The target was a DinB family protein from Chloroflexota.

Target sequence: MSNDNRRARIRARLEEARQELLDVLDKITPDTEVQSTENPAWTVHDIVAHVTLSERGLQATVQRFLEGVELPADFSLDVWNERQVKKAANRSLAEMIAAMTGSRQGTLELLESLSDEQMAVEGMHPAGFRTTVAGVFKVMAYHERLHGAEIARALGLPAPRIPAWPGTDVSVTRE

Starting binder: MNLENLTPEELREAVRRIKEALRAGDVEARDDVLAYLWAAVDIGRHPEVIRALRDAVDEVDAERAAAGLPFPGQ

Backbone model:
């Protein structure tokens, strides 16, 4: 299977995940924006802020993999996330959606600029697992889909099941 | 409480399919599973699914290392 096909599938996942997220965000009202979620530390607004700011962090992760640069030994993803959410506490939903649009354009441009060899470069993800540059782009897509589902549930909307791998989307065809 | 979880049967089947792909050196499947795990940990949901998937990846990584196989995707 060619690496061009792999990049095309990743791009399609990113575009699909973003559209799913935006469809959910369109349903947020002033009342639901401030409501609690399944995460006791975060409101709906906080989740949107987290998703908005995480994409830039994942772009930086791709660059660190390509440059062979490691995170500081004392880096904490939880501390970084909490700091970003706090910094965005006064951003409006409209401002966050505009920021998402800009950062996604950067993500897609980055993805399309990489060679097949660059997509295969390994590194340590900030969450403490070893993966590839291609894997980091996949994190971006899953991250948006899972948080979009989290928001949908908080709003009382249907939320899709998201399998860990497309080949695990089980059916009742077993004997 | 109803959570959006795999049923026990669905989880066992998912794990079986994932291990088959990982044993074959399918880097795309490995990257997908790890990307899902990170996002699931981030939102703090489905701890039984997280553990089963981490165990599957760890088990097959160990099997491949013991067999002298390279990191998937090299």
């Amino acid at each position: 299977m060619s690496n061009d096909n792999r990049r095309a599938r990743i791009r399609a996942r990113l575009e699909e995940a973003r559209q799913e997220l935006l469809d959910v965000l369109d349903k947020i009202t002033p009342d639901t924006e401030v409501q609690s979620t399944e995460n006791p530390a975060w409101t709906v607004h906080d989740i949107v802020a987290h998703v908005t700011l995480s994409e830039r962090g994942l772009q930086a992760t791709v660059q660190r993999f390509l440059e062979g640069v490691e995170l500081p030994a004392d880096f904490s993803l939880d501390v970084w996330n909490e700091r970003q959410v706090k910094k965005a506490a006064n951003r409006s939903l409209a401002e966050m959606i505009a920021a998402m649009t800009g950062s996604r354009q950067g993500t897609l441009e980055l993805l399309e600029s990489l060679s097949d060899e660059q997509m295969a470069v390994e590194g340590m993800h900030p969450a403490g697992f070893r993966t590839t540059v291609a894997g980091v782009f996949k994190v971006m897509a899953y991250h948006e889909r899972l948080h979009g589902a989290e928001i949908a549930r908080a709003l009382g909307l249907p939320a899709p099941r998201i399998p860990a791998w497309p080949g695990t989307d089980v059916s009742v065809t077993r004997e | 409480m109803n959570l959006e979880n795999l049923t026990p049967e669905e989880l066992r089947e998912a794990v079986r399919r994932i291990k088959e792909a990982l044993r074959a050196g399918d880097v795309e499947a490995r990257d997908d599973v790890l990307a899902y795990l990170w996002a699931a940990v981030d939102i703090g949901r489905h701890p039984e699914v997280i553990r089963a998937l981490r165990d599957a990846v760890d088990e097959v990584d160990a099997e491949r290392a013991a067999a002298g196989l390279p990191f998937p995707g090299q």

All structures and binding effects described here came from computation rather than measurement.

## Mutant 1

The starting binder, the first reference, received glutamine in place of Glu28 and proline in place of Phe71. Glu28 had formed a salt bridge with target Arg9, and Phe71 had rested against target Glu122 and Arg130. Predicted binding was reduced. The binder shifted, Gln28 only grazed target Arg13, and Pro71 made no lasting contact; either loss could have mattered.

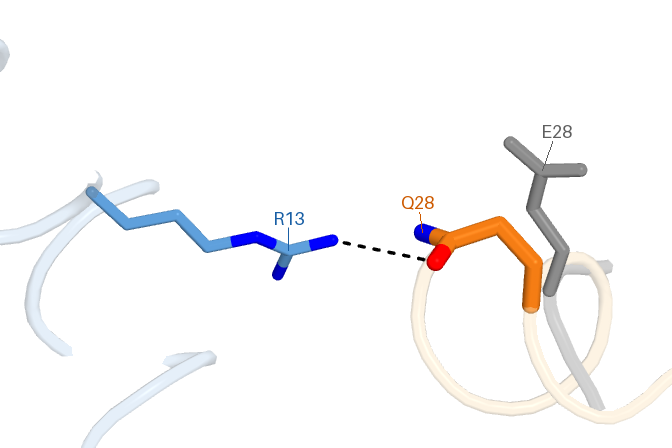
Glutamine in place of Glu28 near target Arg13, with the old side chain gray, the new one orange and target residues blue. Each close-up shows one of several predicted models, with close polar atoms joined by dashes; a bond that most other predictions lack is treated as absent in the text.

## Mutant 2

Leucine in place of Arg45, a salt-bridge partner of target Glu38, accompanied proline in place of Phe71. This mutant was predicted to bind more weakly. Neither new loop residue held the target steadily, and the recurrence of Pro71 made it a suspect.

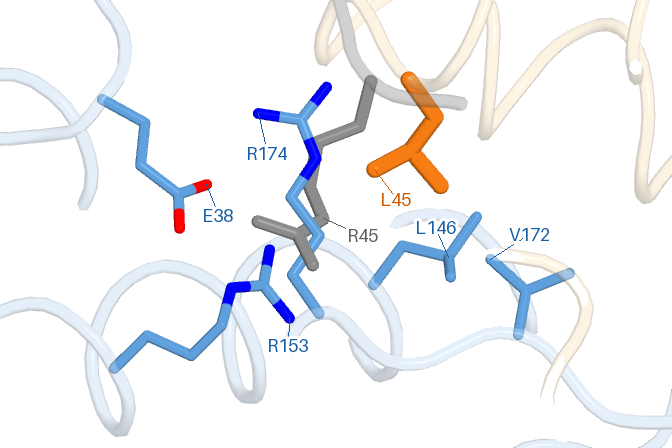
Leucine in place of Arg45, near target Glu38 and Arg153.

## Mutant 3

The binder's second helix took glutamate in place of Arg30 and tryptophan in place of Val33. Arg30 had hydrogen-bonded to the backbone of target Arg130, while Val33 had brushed target Ala164 and Trp165. Predicted binding was greatly reduced. The binder could not be placed reliably, leaving charge reversal and added bulk as possible causes only.

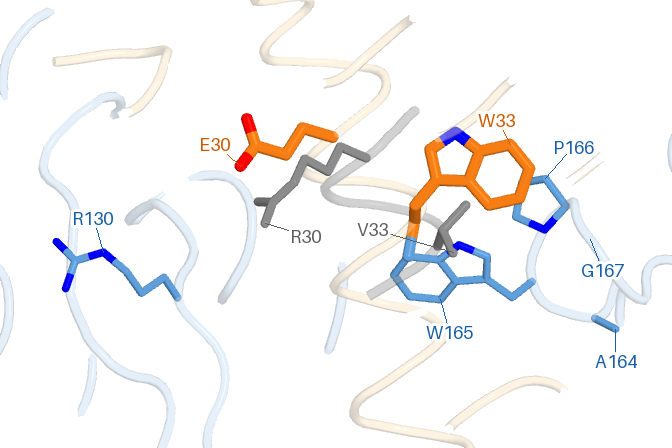
Tryptophan in place of Val33 and glutamate in place of Arg30, with target Arg130 and Trp165.

## Mutant 4

Glutamine in place of Asp31 came with phenylalanine in place of Tyr36. Asp31 had hydrogen-bonded to target Thr131 and Thr132; Tyr36 had touched target Tyr142, Leu146, Pro163 and Ala164. The pair was expected to hurt. In a shifted pose, Gln31 lacked those hydrogen bonds and Phe36 met only target Val172, both plausible costs.

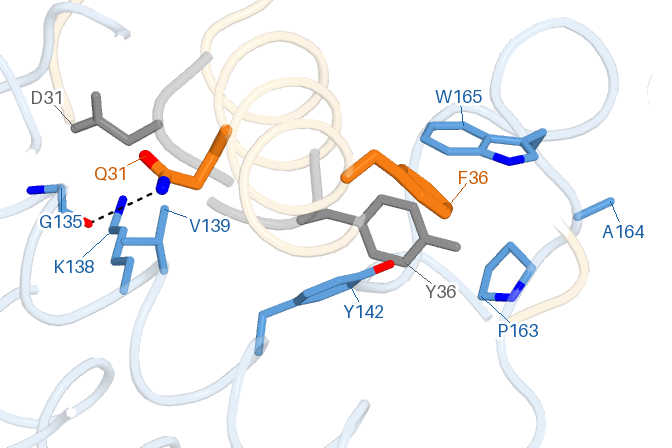
Glutamine in place of Asp31 and phenylalanine in place of Tyr36, near target Lys138 and Tyr142.

## Mutant 5

Phenylalanine stood in place of both Val27 and Asp31, previously neighbors of target Thr132. The result was expected to be a weaker binder. The pose moved, leaving Phe27 without a steady partner and Phe31 against target Lys138 and Val139. Aromatic bulk apparently did not repay the lost hydrogen bonds.

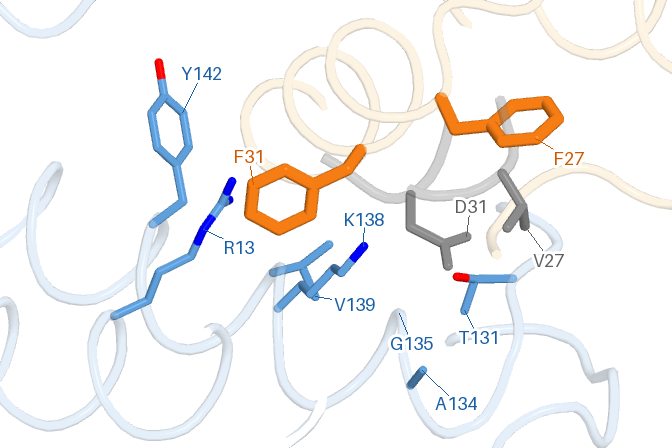
Phenylalanine in place of Asp31 and Val27, near target Lys138 and Val139.

## Mutant 6

Isoleucine in place of Val27, beside target Thr132, was paired with glutamate in place of Arg45, the partner of target Glu38. Predicted binding was essentially unchanged, and the reference stayed. Glu45 approached the like charges of target Glu38 and Glu150, a cost perhaps offset by fuller contact between Ile27 and target Thr132.

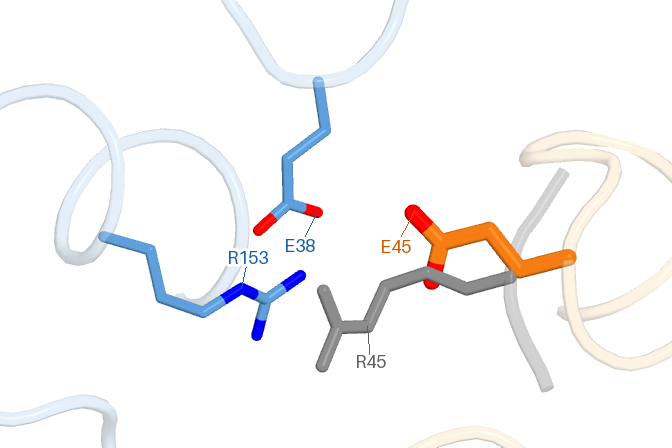
Glutamate in place of Arg45, near target Glu38 and Arg153.

## Mutant 7

Asparagine in place of Arg30 and glutamine in place of Phe71 altered two residues that had contacted target Arg130. The mutant was predicted to bind far more weakly. No dependable pose emerged to explain this, although both mutants lacking Arg30 had now fared alike.

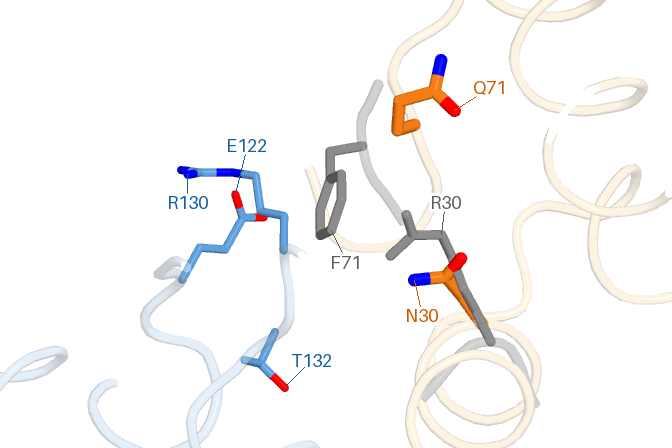
Glutamine in place of Phe71 and asparagine in place of Arg30, with target Glu122 and Arg130.

## Mutant 8

Aspartate in place of Tyr36 came with arginine in place of Asp42. Tyr36 had lain against a largely nonpolar target patch, and Asp42 had hydrogen-bonded to target His50, Asn81, His143 and His147. Predicted binding was reduced. After a shift, Asp36 touched only target Ala164 and Arg42 only target Leu146, suggesting costs in both packing and polar contact.

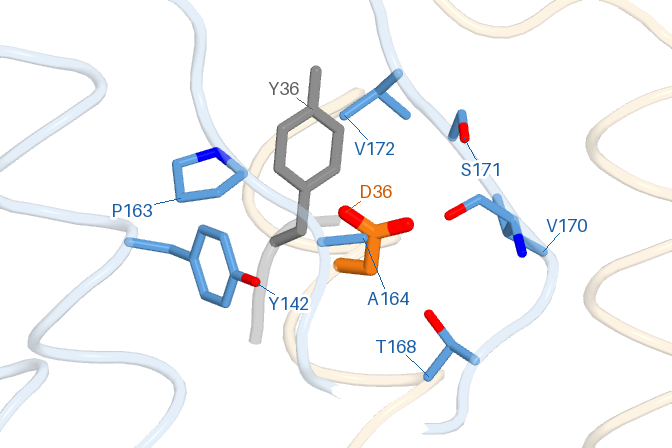
Aspartate in place of Tyr36, near target Tyr142, Pro163 and Ala164.

## Mutant 9

This mutant had alanine in place of Arg17, which had contacted target Gly167 and Thr168, and glutamate in place of Leu34, which had touched target Phe129. These mutations were expected to hurt. Ala17 lost the hydrogen bond to the target backbone, and Glu34 set a charge against the aromatic ring, probably a poor match.

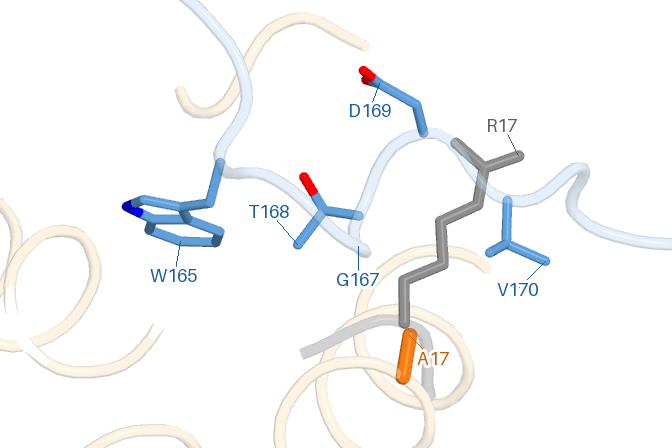
Alanine in place of Arg17, near target Gly167 and Thr168.

## Mutant 10

Methionine in place of Asp32 was combined with leucine in place of Phe71. Asp32 had formed salt bridges with target Arg13 and Lys138; Phe71 had touched target Glu122 and Arg130. Predicted binding was greatly improved, and this became the reference.

In a new pose, Met32 nestled among target Tyr142, Trp165, Pro166 and Val172. Leu71 added contact with target Thr131 and a hydrogen bond from its backbone to target Glu122, while the binder's N-terminus engaged the target's C-terminal tail. Flexible, nonpolar methionine plausibly suited its hydrophobic surroundings, though neither mutation was tested alone.

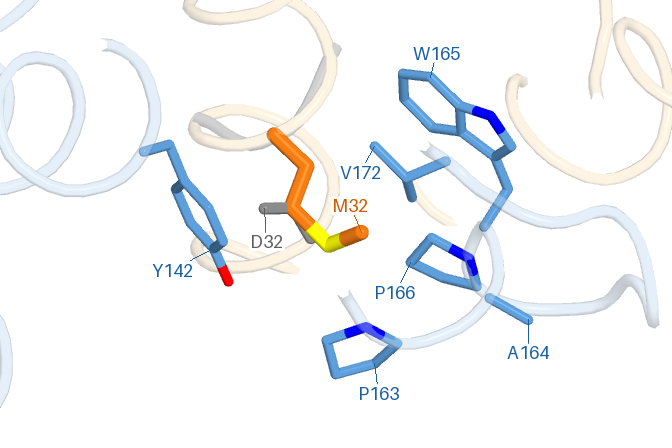
Methionine in place of Asp32, near target Tyr142, Trp165, Pro166 and Val172.

## Mutant 11

The new reference received arginine in place of Asn2, which had touched target Thr173 and Arg174, and asparagine in place of Asp31, by now salt-bridged to target Lys138. Predicted binding was about the same, so neither was kept. Arg2 gained a salt bridge to target Glu38 as position 31 lost its own, and the effects may have canceled.

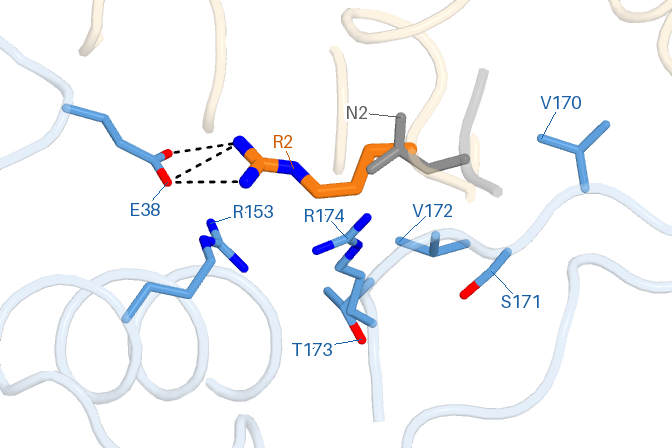
Arginine in place of Asn2, near target Glu38, Arg153 and Arg174.

## Mutant 12

Glutamate in place of Asp31, the partner of target Lys138, accompanied tyrosine in place of Arg54, which had hydrogen-bonded to the backbone of target Gly128. Weaker binding was predicted. Yet Glu31 bridged to target Arg13 and Lys138, and Tyr54 bonded to the backbone of target Ala127. These contacts did not explain the decline.

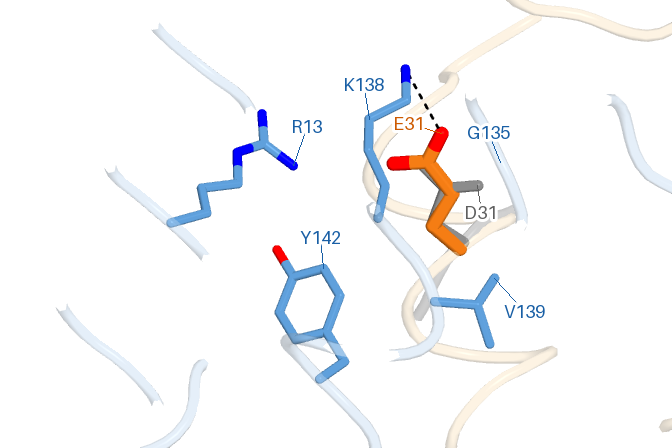
Glutamate in place of Asp31, near target Arg13 and Lys138.

## Mutant 13

Lysine was put in place of both Glu4, salt-bridged to target Arg174, and Leu34, which had lain against target Phe129 and Val139. This was expected to be a much weaker binder. Lys4 lost the bridge, and Lys34 kept its nonpolar neighbors while bonding to the backbone of target Arg130. Positive charge probably suited neither setting.

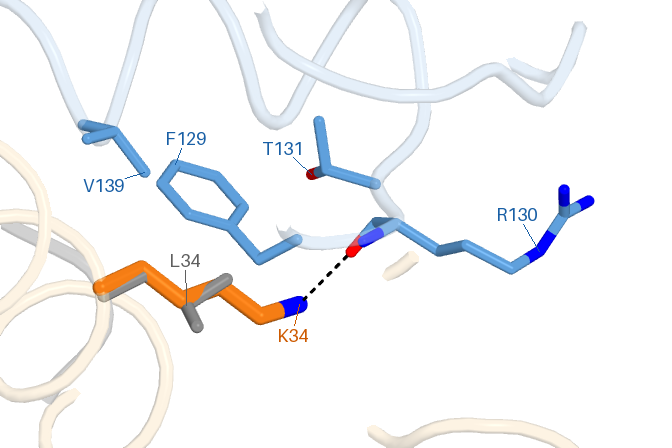
Lysine in place of Leu34, near target Phe129 and Val139.

## Mutant 14

Methionine in place of Arg17 came with leucine in place of Gln74. Arg17 had touched target Gly167 and Thr168; Gln74 had hydrogen-bonded to target Lys138. Predicted binding was reduced. Met17 retained only target Thr168, while Leu74 reached target Met119 and Ala120 and held target Lys138 through its own backbone. Polar side chains may have suited these positions better.

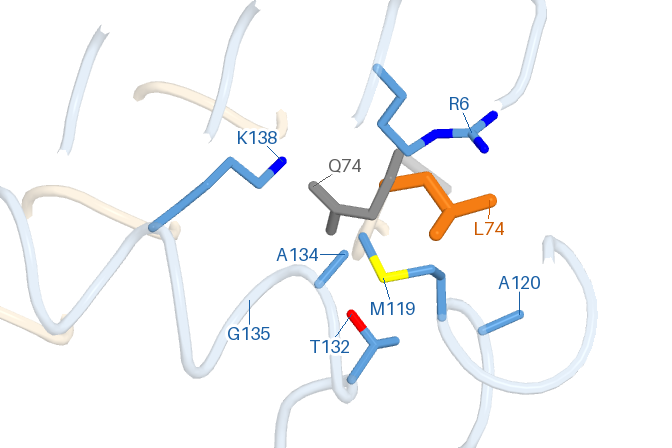
Leucine in place of Gln74, near target Met119, Ala120 and Lys138.

## Mutant 15

Isoleucine in place of Leu34, next to target Phe129 and Val139, joined phenylalanine in place of Trp38, whose target neighbors had included His125, Met140 and His143. Predicted binding was effectively unchanged, and the reference stood. Ile34 added target His125, and Phe38 kept both histidines while reaching target Leu58 and Leu77. Conserving hydrophobic character apparently sufficed.

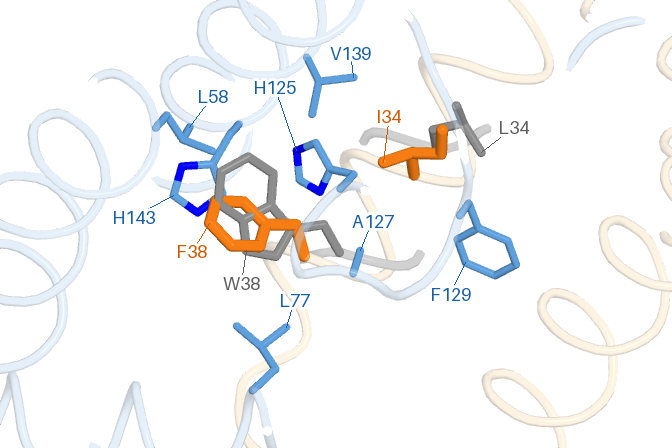
Phenylalanine in place of Trp38 and isoleucine in place of Leu34, near target His125, Phe129 and His143.

## Mutant 16

Isoleucine in place of Leu34 returned, with threonine in place of Met32, which had spanned target Tyr142, Trp165, Pro166 and Val172. The combination was expected to hurt badly. Ile34 preserved leucine's contacts, but Thr32 no longer reached target Tyr142 or Val172. Since Ile34 had been tolerated in mutant 15, the short, polar threonine was the likelier cause.

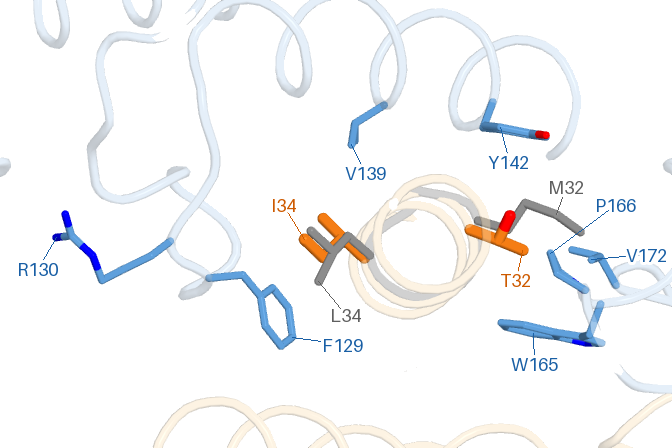
Threonine in place of Met32 and isoleucine in place of Leu34, near target Phe129, Tyr142 and Trp165.

## Mutant 17

Arginine in place of Asn2, beside target Thr173 and Arg174, was now paired with serine in place of Val41, which had skimmed target Leu77 and Asp78. The mutant was predicted to bind more tightly and became the reference. Arg2 formed salt bridges with target Glu38 and Glu175 despite the nearby target Arg153, whereas Ser41 made little contact. The bridges offered a plausible reason, but Arg2 had brought no net gain in mutant 11, so serine may also have contributed.

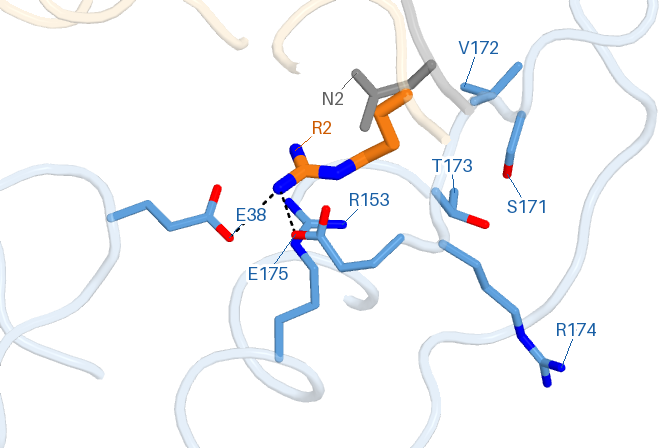
Arginine in place of Asn2, near target Glu38, Arg153 and Glu175.

## What the predictions favored

The best design was mutant 17, carrying Arg2, Met32, Ser41 and Leu71, and it was predicted to bind far more tightly than the starting binder.

Final sequence: MRLENLTPEELREAVRRIKEALRAGDVEARDMVLAYLWAASDIGRHPEVIRALRDAVDEVDAERAAAGLPLPGQ

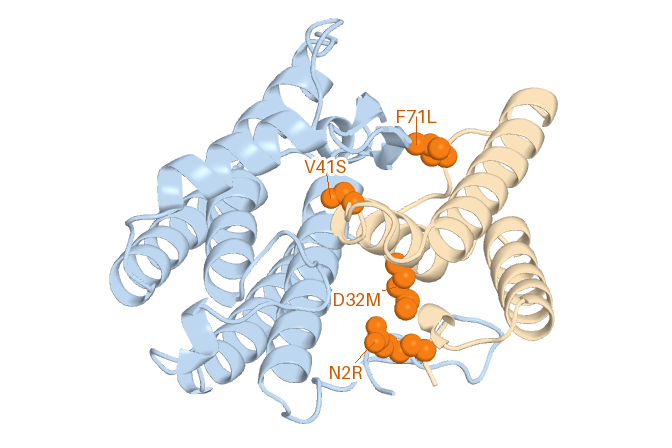
The final complex, with the target pale blue, the binder pale orange and the mutated side chains as orange spheres.

The predictions favored a hydrophobic face on the binder's second helix: a long nonpolar side chain at 32 against target Tyr142, Trp165, Pro166 and Val172, an aliphatic one at 34 against target Phe129, and an aromatic one at 38 against target His125 and His143. Leucine at 71 added contact with the target's strands.

Around this core, they favored binder arginines at 30 and 54 bonded to the target backbone, aspartate at 31 facing target Lys138, and arginine at 2 reaching target Glu38 and Glu175. Changes to avoid, each seen only alongside another mutation, included replacing Arg30, a charge at 34, threonine at 32 and proline at 71.